Client: How does an antibody grip a small helical surface where arginines and lysines sit among glutamates, with little hydrophobic area to hold? My target is an HTH cro/C1-type domain-containing protein.

Target sequence: MAMKNSIRVQRAIKNITQAELASLVNVSRQTINTMESGKYIPSTVLSLKIAAIFGVSVEQVFELEEGD

Starting antibody Fv: VH: QVQLVQSGAEVKKPGASVKVSCKASGYTFTRYSIEWVRQAPRQGLEWMGEIFAKDGNTRLNQKFKDRVTMTRDTSTSTVYMELSSLRSEDTAVYYCAREGVYGGFDYWGQGTLVTVSS VL: DIVMTQTPLSLSVTPGQPASISCRSSQSLLISKGTSRLYWYLHKPGQPPQLLIYEASNRFSGVPDRFSGSGSGTDFTLKISRVEAEDVGVYYCMQSYSEPYTFGGGTKVEIK

In silico complex, binder last:
């Protein structure tokens, strides 16, 4: 099971597209897309950068799931 | 109001290239991607790729990767799609569209008919 | 590539009657509970396509409430509760779960 995330919800709150988020944290759009679908678990550094863009704690964006 | 205005219809011979423009207005151009979709006669819709307006990064349908170039000019809020080595099966209406925050193509240009005939 | 299959290919509907269009994907489009990367478009004659439904079930701004989307994962439905003359056109589903983005083959809706 992949770590659960609310990236889509947080982007919507900030009115940020996947492409804009990818640009802001210097990854490919594909990386953002696979994170949102649970197919990619970001590094600690990337996770902190994403939370900083949204202005929230990392725990508000990422949540462990059973089996992590 | 969001508006995408495309360049006019083109007639090309096989082997030529075509460059279609799409001028955006009514929103912050650099915050959104522009998608390109085509529709051949009596066919459905086919996604060709996208370009993010701020940095010019593209994602291309592999079917077209070797023949498609997408660029943008942030000073004129315009994207361009160039398709090279044209064949008769490239005859289609070519649309630009903006990808919204929730995904999906929320605003579309009027379409550009490209006819490839020998 | 994710294959999107629409049924029926065409509908002939008496004005005021309901219409229902099915879209099935060859793999799940689900990204989280309640969110699938599935979109519905209407291509009216002489106009560019227009977005009707985003993320399977949400009406886009300005879309009448007679349009509704439902489904999750691989099976999706667009319903028109009472078809009107301006609803004539070809309806397409699209997935943006993975590249390349792919459309269903379309469903033509006509007034009988």
């Amino acid at each position: 099971m992949a770590m659960k995330n609310s990236i889509r919800v947080q982007r919507a709150i900030k009115n940020i597209t996947q492409a804009e988020l990818a640009s802001l944290v210097n990854v490919s759009r594909q990386t953002i897309n696979t994170m949102e679908s649970g197919k990619y678990i970001p590094s600690t550094v990337l996770s902190l950068k994403i939370a900083a863009i949204f202005g929230v704690s990392v725990e508000q964006v990422f949540e462990l799931e059973e089996g992590d | 109001q969001v508006q995408l205005v495309q360049s006019g219809a083109e007639v090309k011979k096989p082997g030529a290239s075509v460059k279609v423009s799409c001028k955006a207005s009514g929103y912050t151009f650099t915050r959104y991607s522009i998608e390109w979709v085509r529709q051949a006669p009596r066919q459905g819709l086919e996604w060709m790729g996208e370009i993010f307006a701020k940095d010019g990064n593209t994602r291309l349908n592999q079917k077209f990767k070797d023949r498609v170039t997408m660029t943008r000019d942030t000073s004129t809020s315009t994207v361009y799609m160039e398709l090279s080595s044209l064949r008769s099966e490239d005859t289609a209406v070519y649309y630009c569209a903006r990808e919204g925050v929730y995904g999906g193509f929320d605003y579309w240009g009027q379409g550009t008919l490209v006819t490839v005939s020998s | 590539d994710i294959v999107m299959t629409q049924t029926p290919l065409s509908l002939s509907v008496t004005p005021g009657q309901p219409a229902s269009i099915s879209c099935r994907s060859s793999q799940s489009l689900l990204i989280s509970k309640g969110t699938s990367r599935l979109y519905w478009y209407l291509h009216k004659p002489g106009q560019p396509p227009q977005l009707l439904i985003y993320e399977a079930s949400n009406r886009f701004s300005g879309v009448p409430d007679r349009f509704s989307g439902s489904g999750s994962g691989t099976d999706f439905t667009l319903k028109i509760s009472r078809v009107e003359a301006e609803d004539v056109g070809v309806y397409y589903c699209m997935q943006s779960y993975s590249e390349p983005y792919t459309f269903g083959g379309g469903t033509k809706v006509e007034i009988k």

Consultant: It has to offer those polar groups partners that repay the loss of water. HC and LC denote the binder's heavy and light chains, each numbered sequentially. The structures and outcomes we discuss are all computed predictions, not measurements.

Client: Would changing HC tyrosine 32 to asparagine be worth keeping?

Consultant: Not especially; predicted binding barely changes. Tyrosine rests against target Thr17, while asparagine only grazes it, suggesting that this contact contributes little. The starting design remains the current lead.

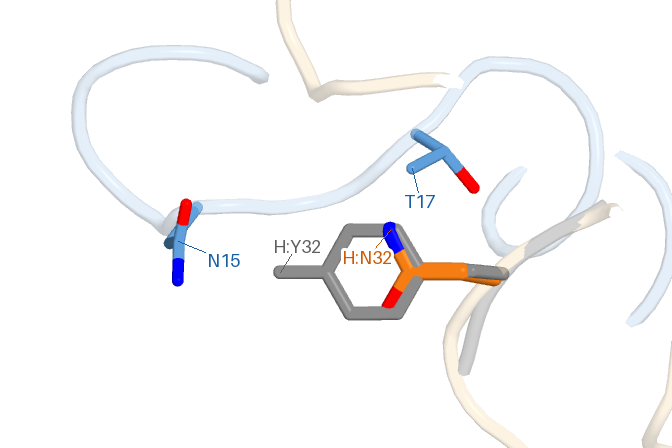
HC tyrosine 32 to asparagine near target Asn15 and Thr17, with the old side chain gray, the new one orange and target residues blue. Throughout, dashed lines are the polar contacts of just the one model drawn; only those that persist from model to model count as bonds in the text.

Client: Is the candidate with HC arginine 31 to leucine a poorer binder?

Consultant: Yes, it is predicted to be poorer. Leucine still touches target Glu20, but loses arginine's salt bridge to it and the hydrogen bond to the target Asn15 backbone. Packing alone seems insufficient here.

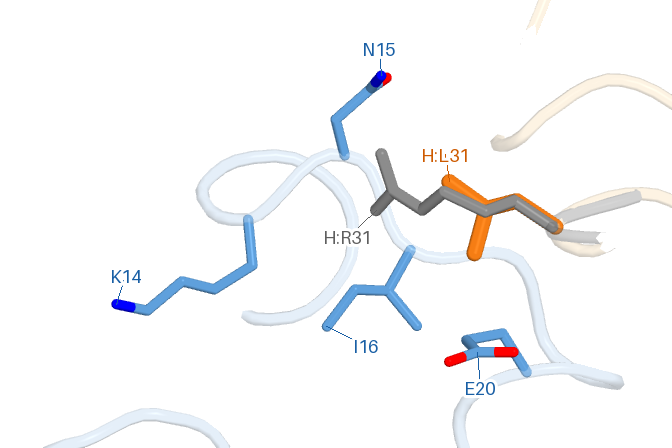
HC arginine 31 to leucine, with target Asn15 and Glu20.

Client: My colleague thinks LC serine 98 to glutamate weakens binding. Is that true?

Consultant: No, predicted binding is stronger, and this becomes the current lead. Neither residue makes a steady target contact in this comparison, so the contacts leave the gain unexplained.

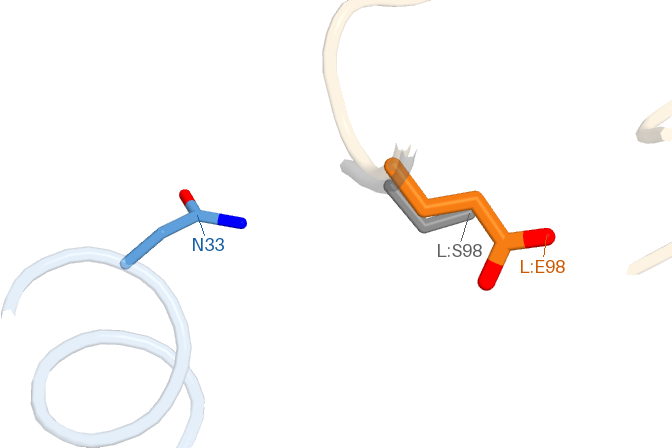
LC serine 98 to glutamate, with target Asn33.

Client: Would LC tyrosine 101 to phenylalanine be a step backward?

Consultant: More like standing still, in the prediction, so tyrosine stays. Removing the hydroxyl costs a hydrogen bond to target Arg29. New ones elsewhere, to target Ser23 and Asn33, may compensate.

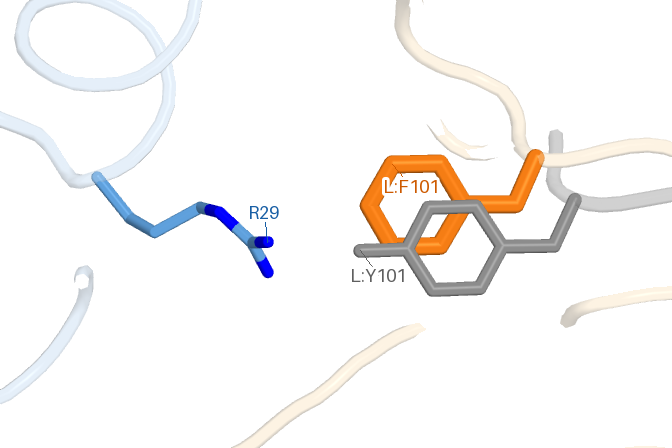
LC tyrosine 101 to phenylalanine, with target Arg29.

Client: Would LC arginine 37 to asparagine be worth adopting?

Consultant: No, modelled binding declines. Arginine forms a salt bridge with target Glu36, whereas asparagine merely brushes target Asn33. That bridge apparently outweighs the cost of sitting near the target's positive Arg8 and Arg11.

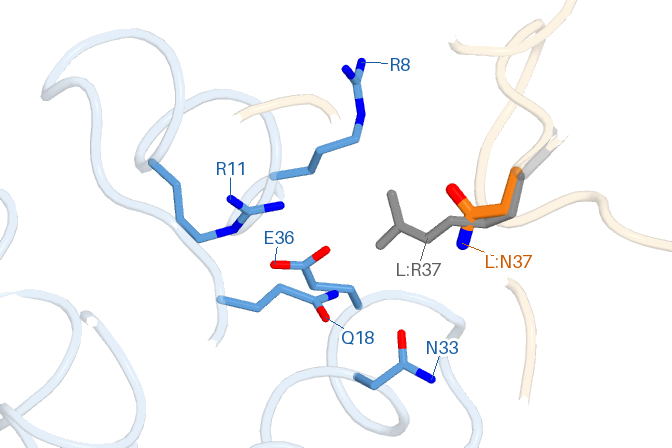
LC arginine 37 to asparagine, with target Arg8, Arg11, Asn33 and Glu36.

Client: Does LC isoleucine 31 to serine give a poorer binder than the current lead?

Consultant: Yes, according to the prediction. Isoleucine lies against target Ser37, which the smaller serine scarcely reaches. Neighbouring LC Ser32 gains hydrogen bonds, but these seem not to repay the contacts lost here and elsewhere.

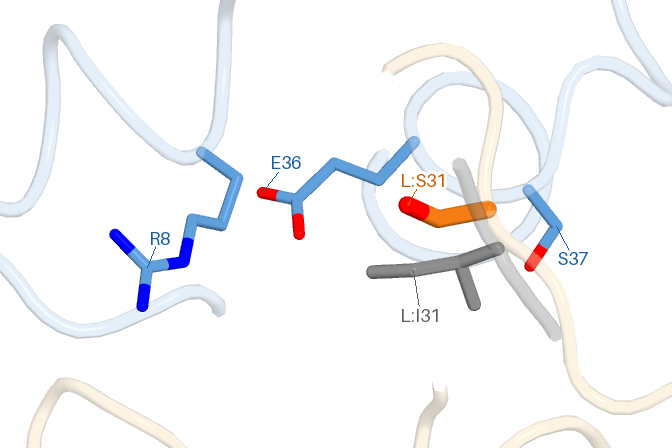
LC isoleucine 31 to serine, with target Glu36 and Ser37.

Client: My colleague expects weaker binding from HC phenylalanine 52 to histidine. Do you agree?

Consultant: Yes, it is predicted to be far weaker. Histidine keeps contact with target Ala19 and Glu20 but loses Ser23, and HC Arg59 no longer leans on target Arg29. A polar ring may be a poor partner for the alanine's methyl group.

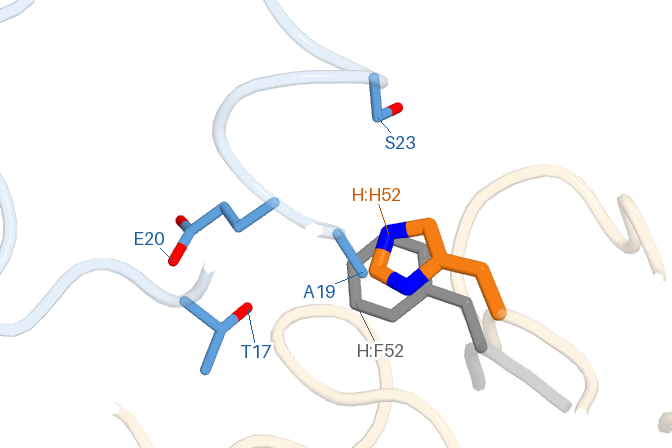
HC phenylalanine 52 to histidine, with target Ala19, Glu20 and Ser23.

Client: Would HC arginine 31 to asparagine set us back?

Consultant: Yes, computed binding worsens. Like leucine, asparagine gives up the salt bridge to target Glu20 and the hydrogen bond to target Asn15. HC Lys54 now pairs with that glutamate, apparently without making up the loss.

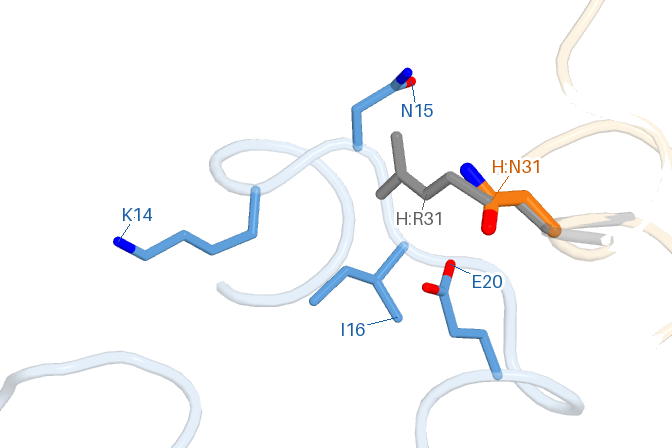
HC arginine 31 to asparagine, with target Asn15 and Glu20.

Client: If we took HC phenylalanine 52 to leucine, would we keep it?

Consultant: Yes, predicted binding improves, making this the current lead. Leucine stays against target Ala19 and trades Glu20 and Ser23 for Arg29. Nearby, HC Glu50 gains packing against that arginine while HC Glu99 loses its salt bridge to it. Given the histidine result, a compact nonpolar side chain seems to fit best.

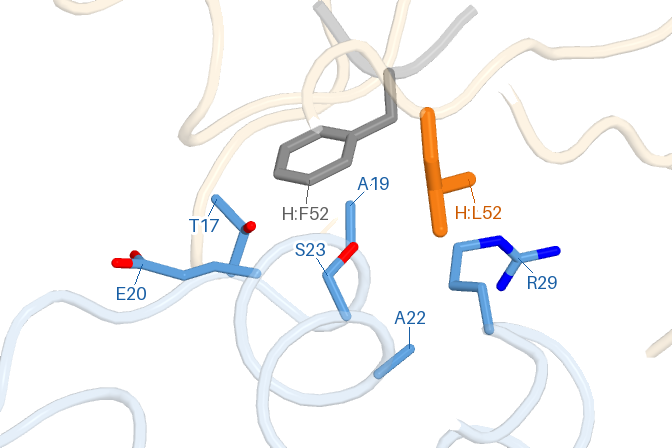
HC phenylalanine 52 to leucine, with target Ala19, Glu20, Ser23 and Arg29.

Client: Is the candidate with LC glutamate 99 to threonine a poorer binder?

Consultant: Yes, far poorer in the prediction. In the current lead, this glutamate forms a salt bridge with target Arg29 and rests on Gln30. Threonine loses the bridge and hardly reaches the glutamine. HC Glu99 regains its own bridge, but positive HC Arg59 also sits close to target Arg29 again, which may offset that.

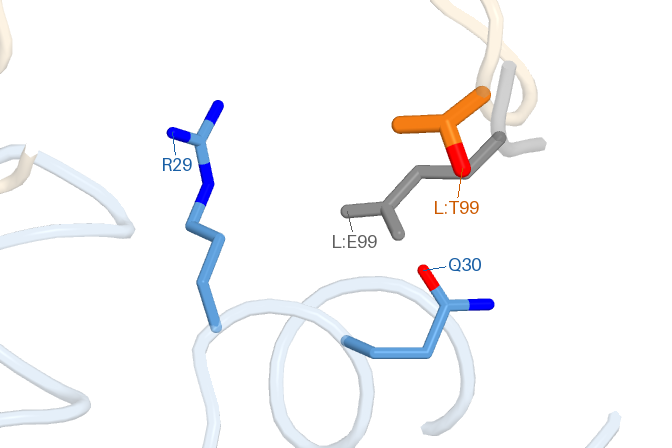
LC glutamate 99 to threonine, with target Arg29 and Gln30.

Client: Is my colleague right that LC arginine 37 to serine weakens binding?

Consultant: Yes, the predicted loss is large. Arginine provides a salt bridge to target Glu36 and a hydrogen bond to target Asn33. Serine's placement is uncertain, but a short, neutral side chain cannot supply that bridge, a likely problem for asparagine too.

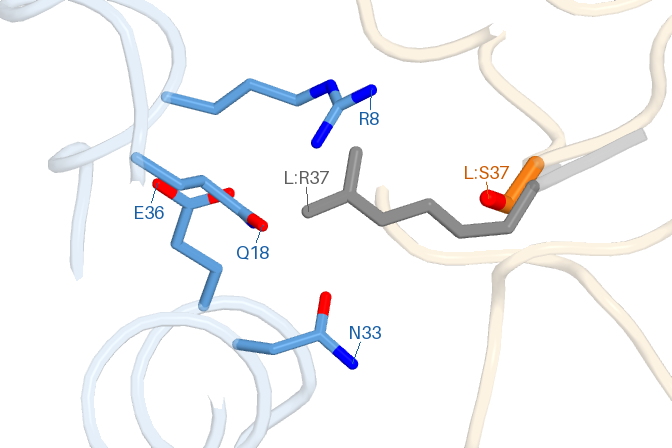
LC arginine 37 to serine, with target Asn33 and Glu36.

Client: Would LC isoleucine 31 to tryptophan be a step backward?

Consultant: Yes, modelled binding worsens sharply. Tryptophan keeps contact with target Ser37, adds Glu36 and hydrogen-bonds to the Asn33 backbone. However, LC Lys33 now lies near target Lys4, and LC Arg37 near target Arg29. The bulky ring may shift the interface into these repulsive pairings.

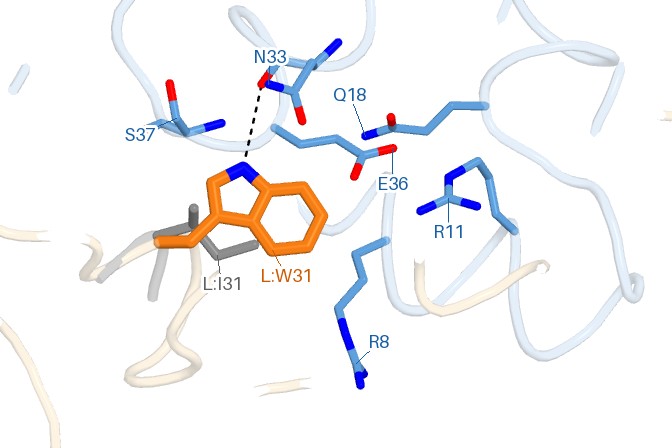
LC isoleucine 31 to tryptophan, with target Asn33, Glu36 and Ser37.

Client: Is HC aspartate 55 to histidine worth having?

Consultant: Not especially; expected binding is about the same, so aspartate stays. A hydrogen bond to target Ser23 gives way to packing against the same residue, seemingly an even trade.

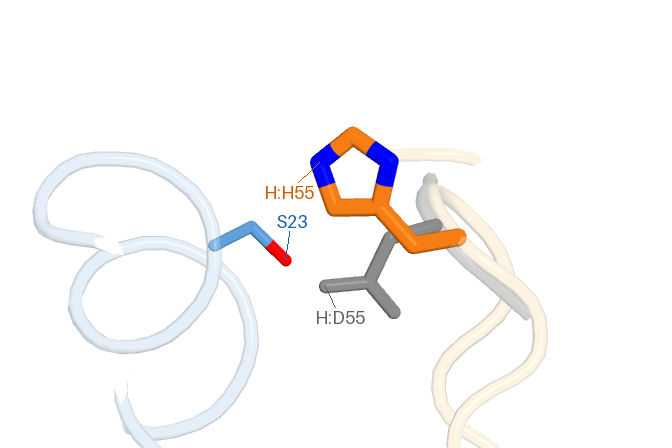
HC aspartate 55 to histidine, with target Ser23.

Client: Does HC serine 33 to threonine make a poorer binder?

Consultant: Yes, it is predicted to be much poorer. Serine only skims target Ala19, and threonine skims Ala19 and Arg29, so direct contacts explain little. The extra methyl may disturb its neighbours: HC Leu52 loses contact with target Arg29, and HC Lys54 with target Ser23.

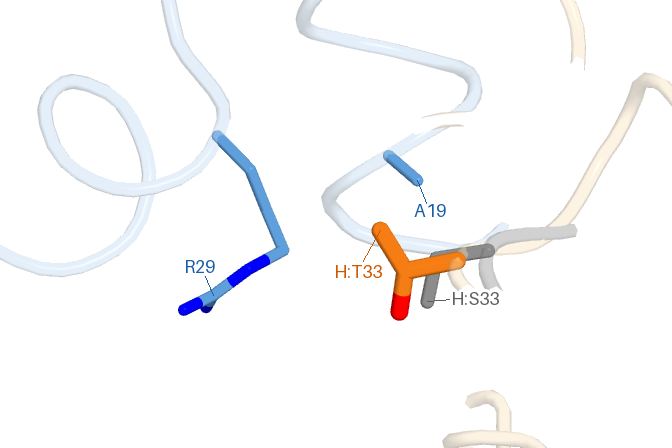
HC serine 33 to threonine, with target Ala19 and Arg29.

Client: My colleague suspects that HC arginine 31 to lysine weakens binding. What is your opinion?

Consultant: Predicted binding is comparable, and arginine stays. Lysine loses the hydrogen bond to target Asn15 but preserves the salt bridge to target Glu20. Since leucine and asparagine lose both and fare worse, positive charge looks like the important feature.

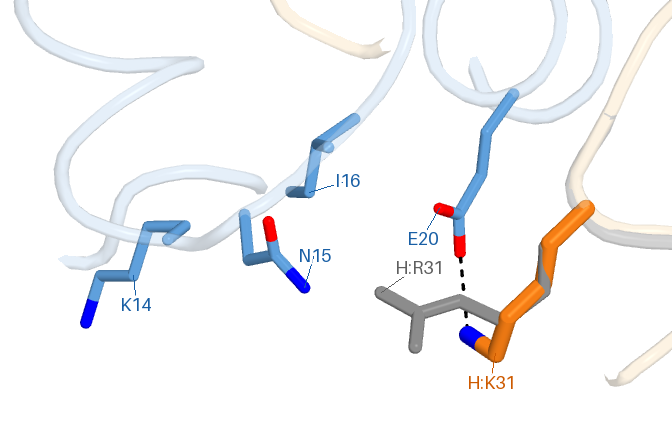
HC arginine 31 to lysine, with target Asn15 and Glu20.

Client: Would LC lysine 33 to aspartate be a step backward?

Consultant: No, a predicted step forward, and it becomes the current lead. Lysine has no steady target contact, whereas aspartate settles against target Arg8 and forms a salt bridge. LC Ile31 and Ser32 also gain contacts, so reversing the charge probably helps this loop sit closer.

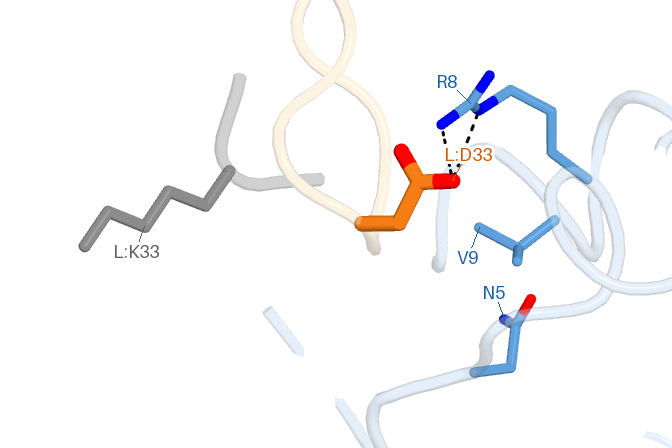
LC lysine 33 to aspartate, with target Asn5, Arg8 and Val9, and the old binder laid onto the new pose.

Client: Would HC alanine 53 to glycine be worth keeping?

Consultant: Not especially; computed binding hardly moves, so alanine stays. Neither residue consistently touches the target, and the methyl group appears dispensable.

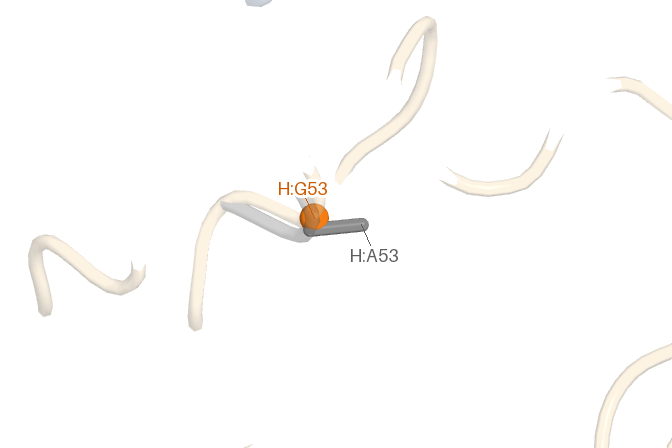
HC alanine 53 to glycine, with no target residue close enough to be drawn.

Client: Which candidate ranks best overall?

Consultant: The one combining LC serine 98 to glutamate, HC phenylalanine 52 to leucine and LC lysine 33 to aspartate. It is predicted to bind far better than the start, with a confidently modelled interface. Here LC Glu98 forms a salt bridge with target Lys39, although that need not explain its earlier benefit.

Its sequence: VH: QVQLVQSGAEVKKPGASVKVSCKASGYTFTRYSIEWVRQAPRQGLEWMGEILAKDGNTRLNQKFKDRVTMTRDTSTSTVYMELSSLRSEDTAVYYCAREGVYGGFDYWGQGTLVTVSS VL: DIVMTQTPLSLSVTPGQPASISCRSSQSLLISDGTSRLYWYLHKPGQPPQLLIYEASNRFSGVPDRFSGSGSGTDFTLKISRVEAEDVGVYYCMQSYEEPYTFGGGTKVEIK

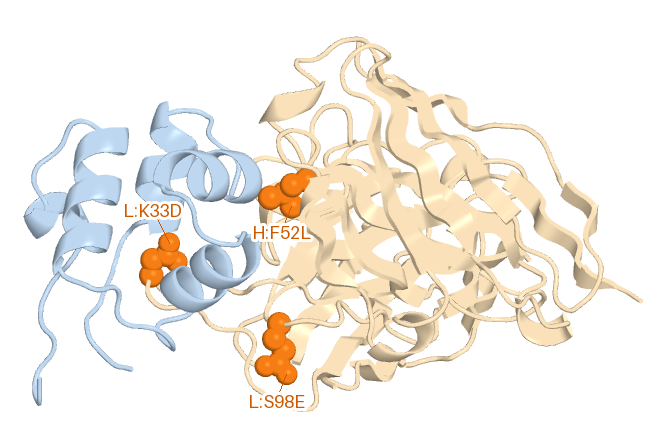
The whole final complex, with the target pale blue, the binder pale orange and side chains that differ from the start as orange spheres.

Client: So what does this target want from a binder?

Consultant: The predictions favor matching its charges locally. That means acidic side chains at LC 33 for target Arg8 and LC 99 for target Arg29, plus glutamate at LC 98 near target Lys39. LC Glu55 and HC Glu50 also pair with those two arginines, respectively, though no candidate tests them. For the target's Glu20 and Glu36, the predictions favor arginine or lysine at HC 31 and arginine at LC 37.

Between the charges, they favor medium-sized aliphatic residues, leucine at HC 52 and isoleucine at LC 31, and a small serine at HC 33. HC 32, 53 and 55 and LC 101 tolerate the changes considered. The predicted pitfalls are neutral replacements at HC 31, LC 37 or LC 99, histidine at HC 52, added bulk at HC 33, and a much smaller or larger side chain at LC 31.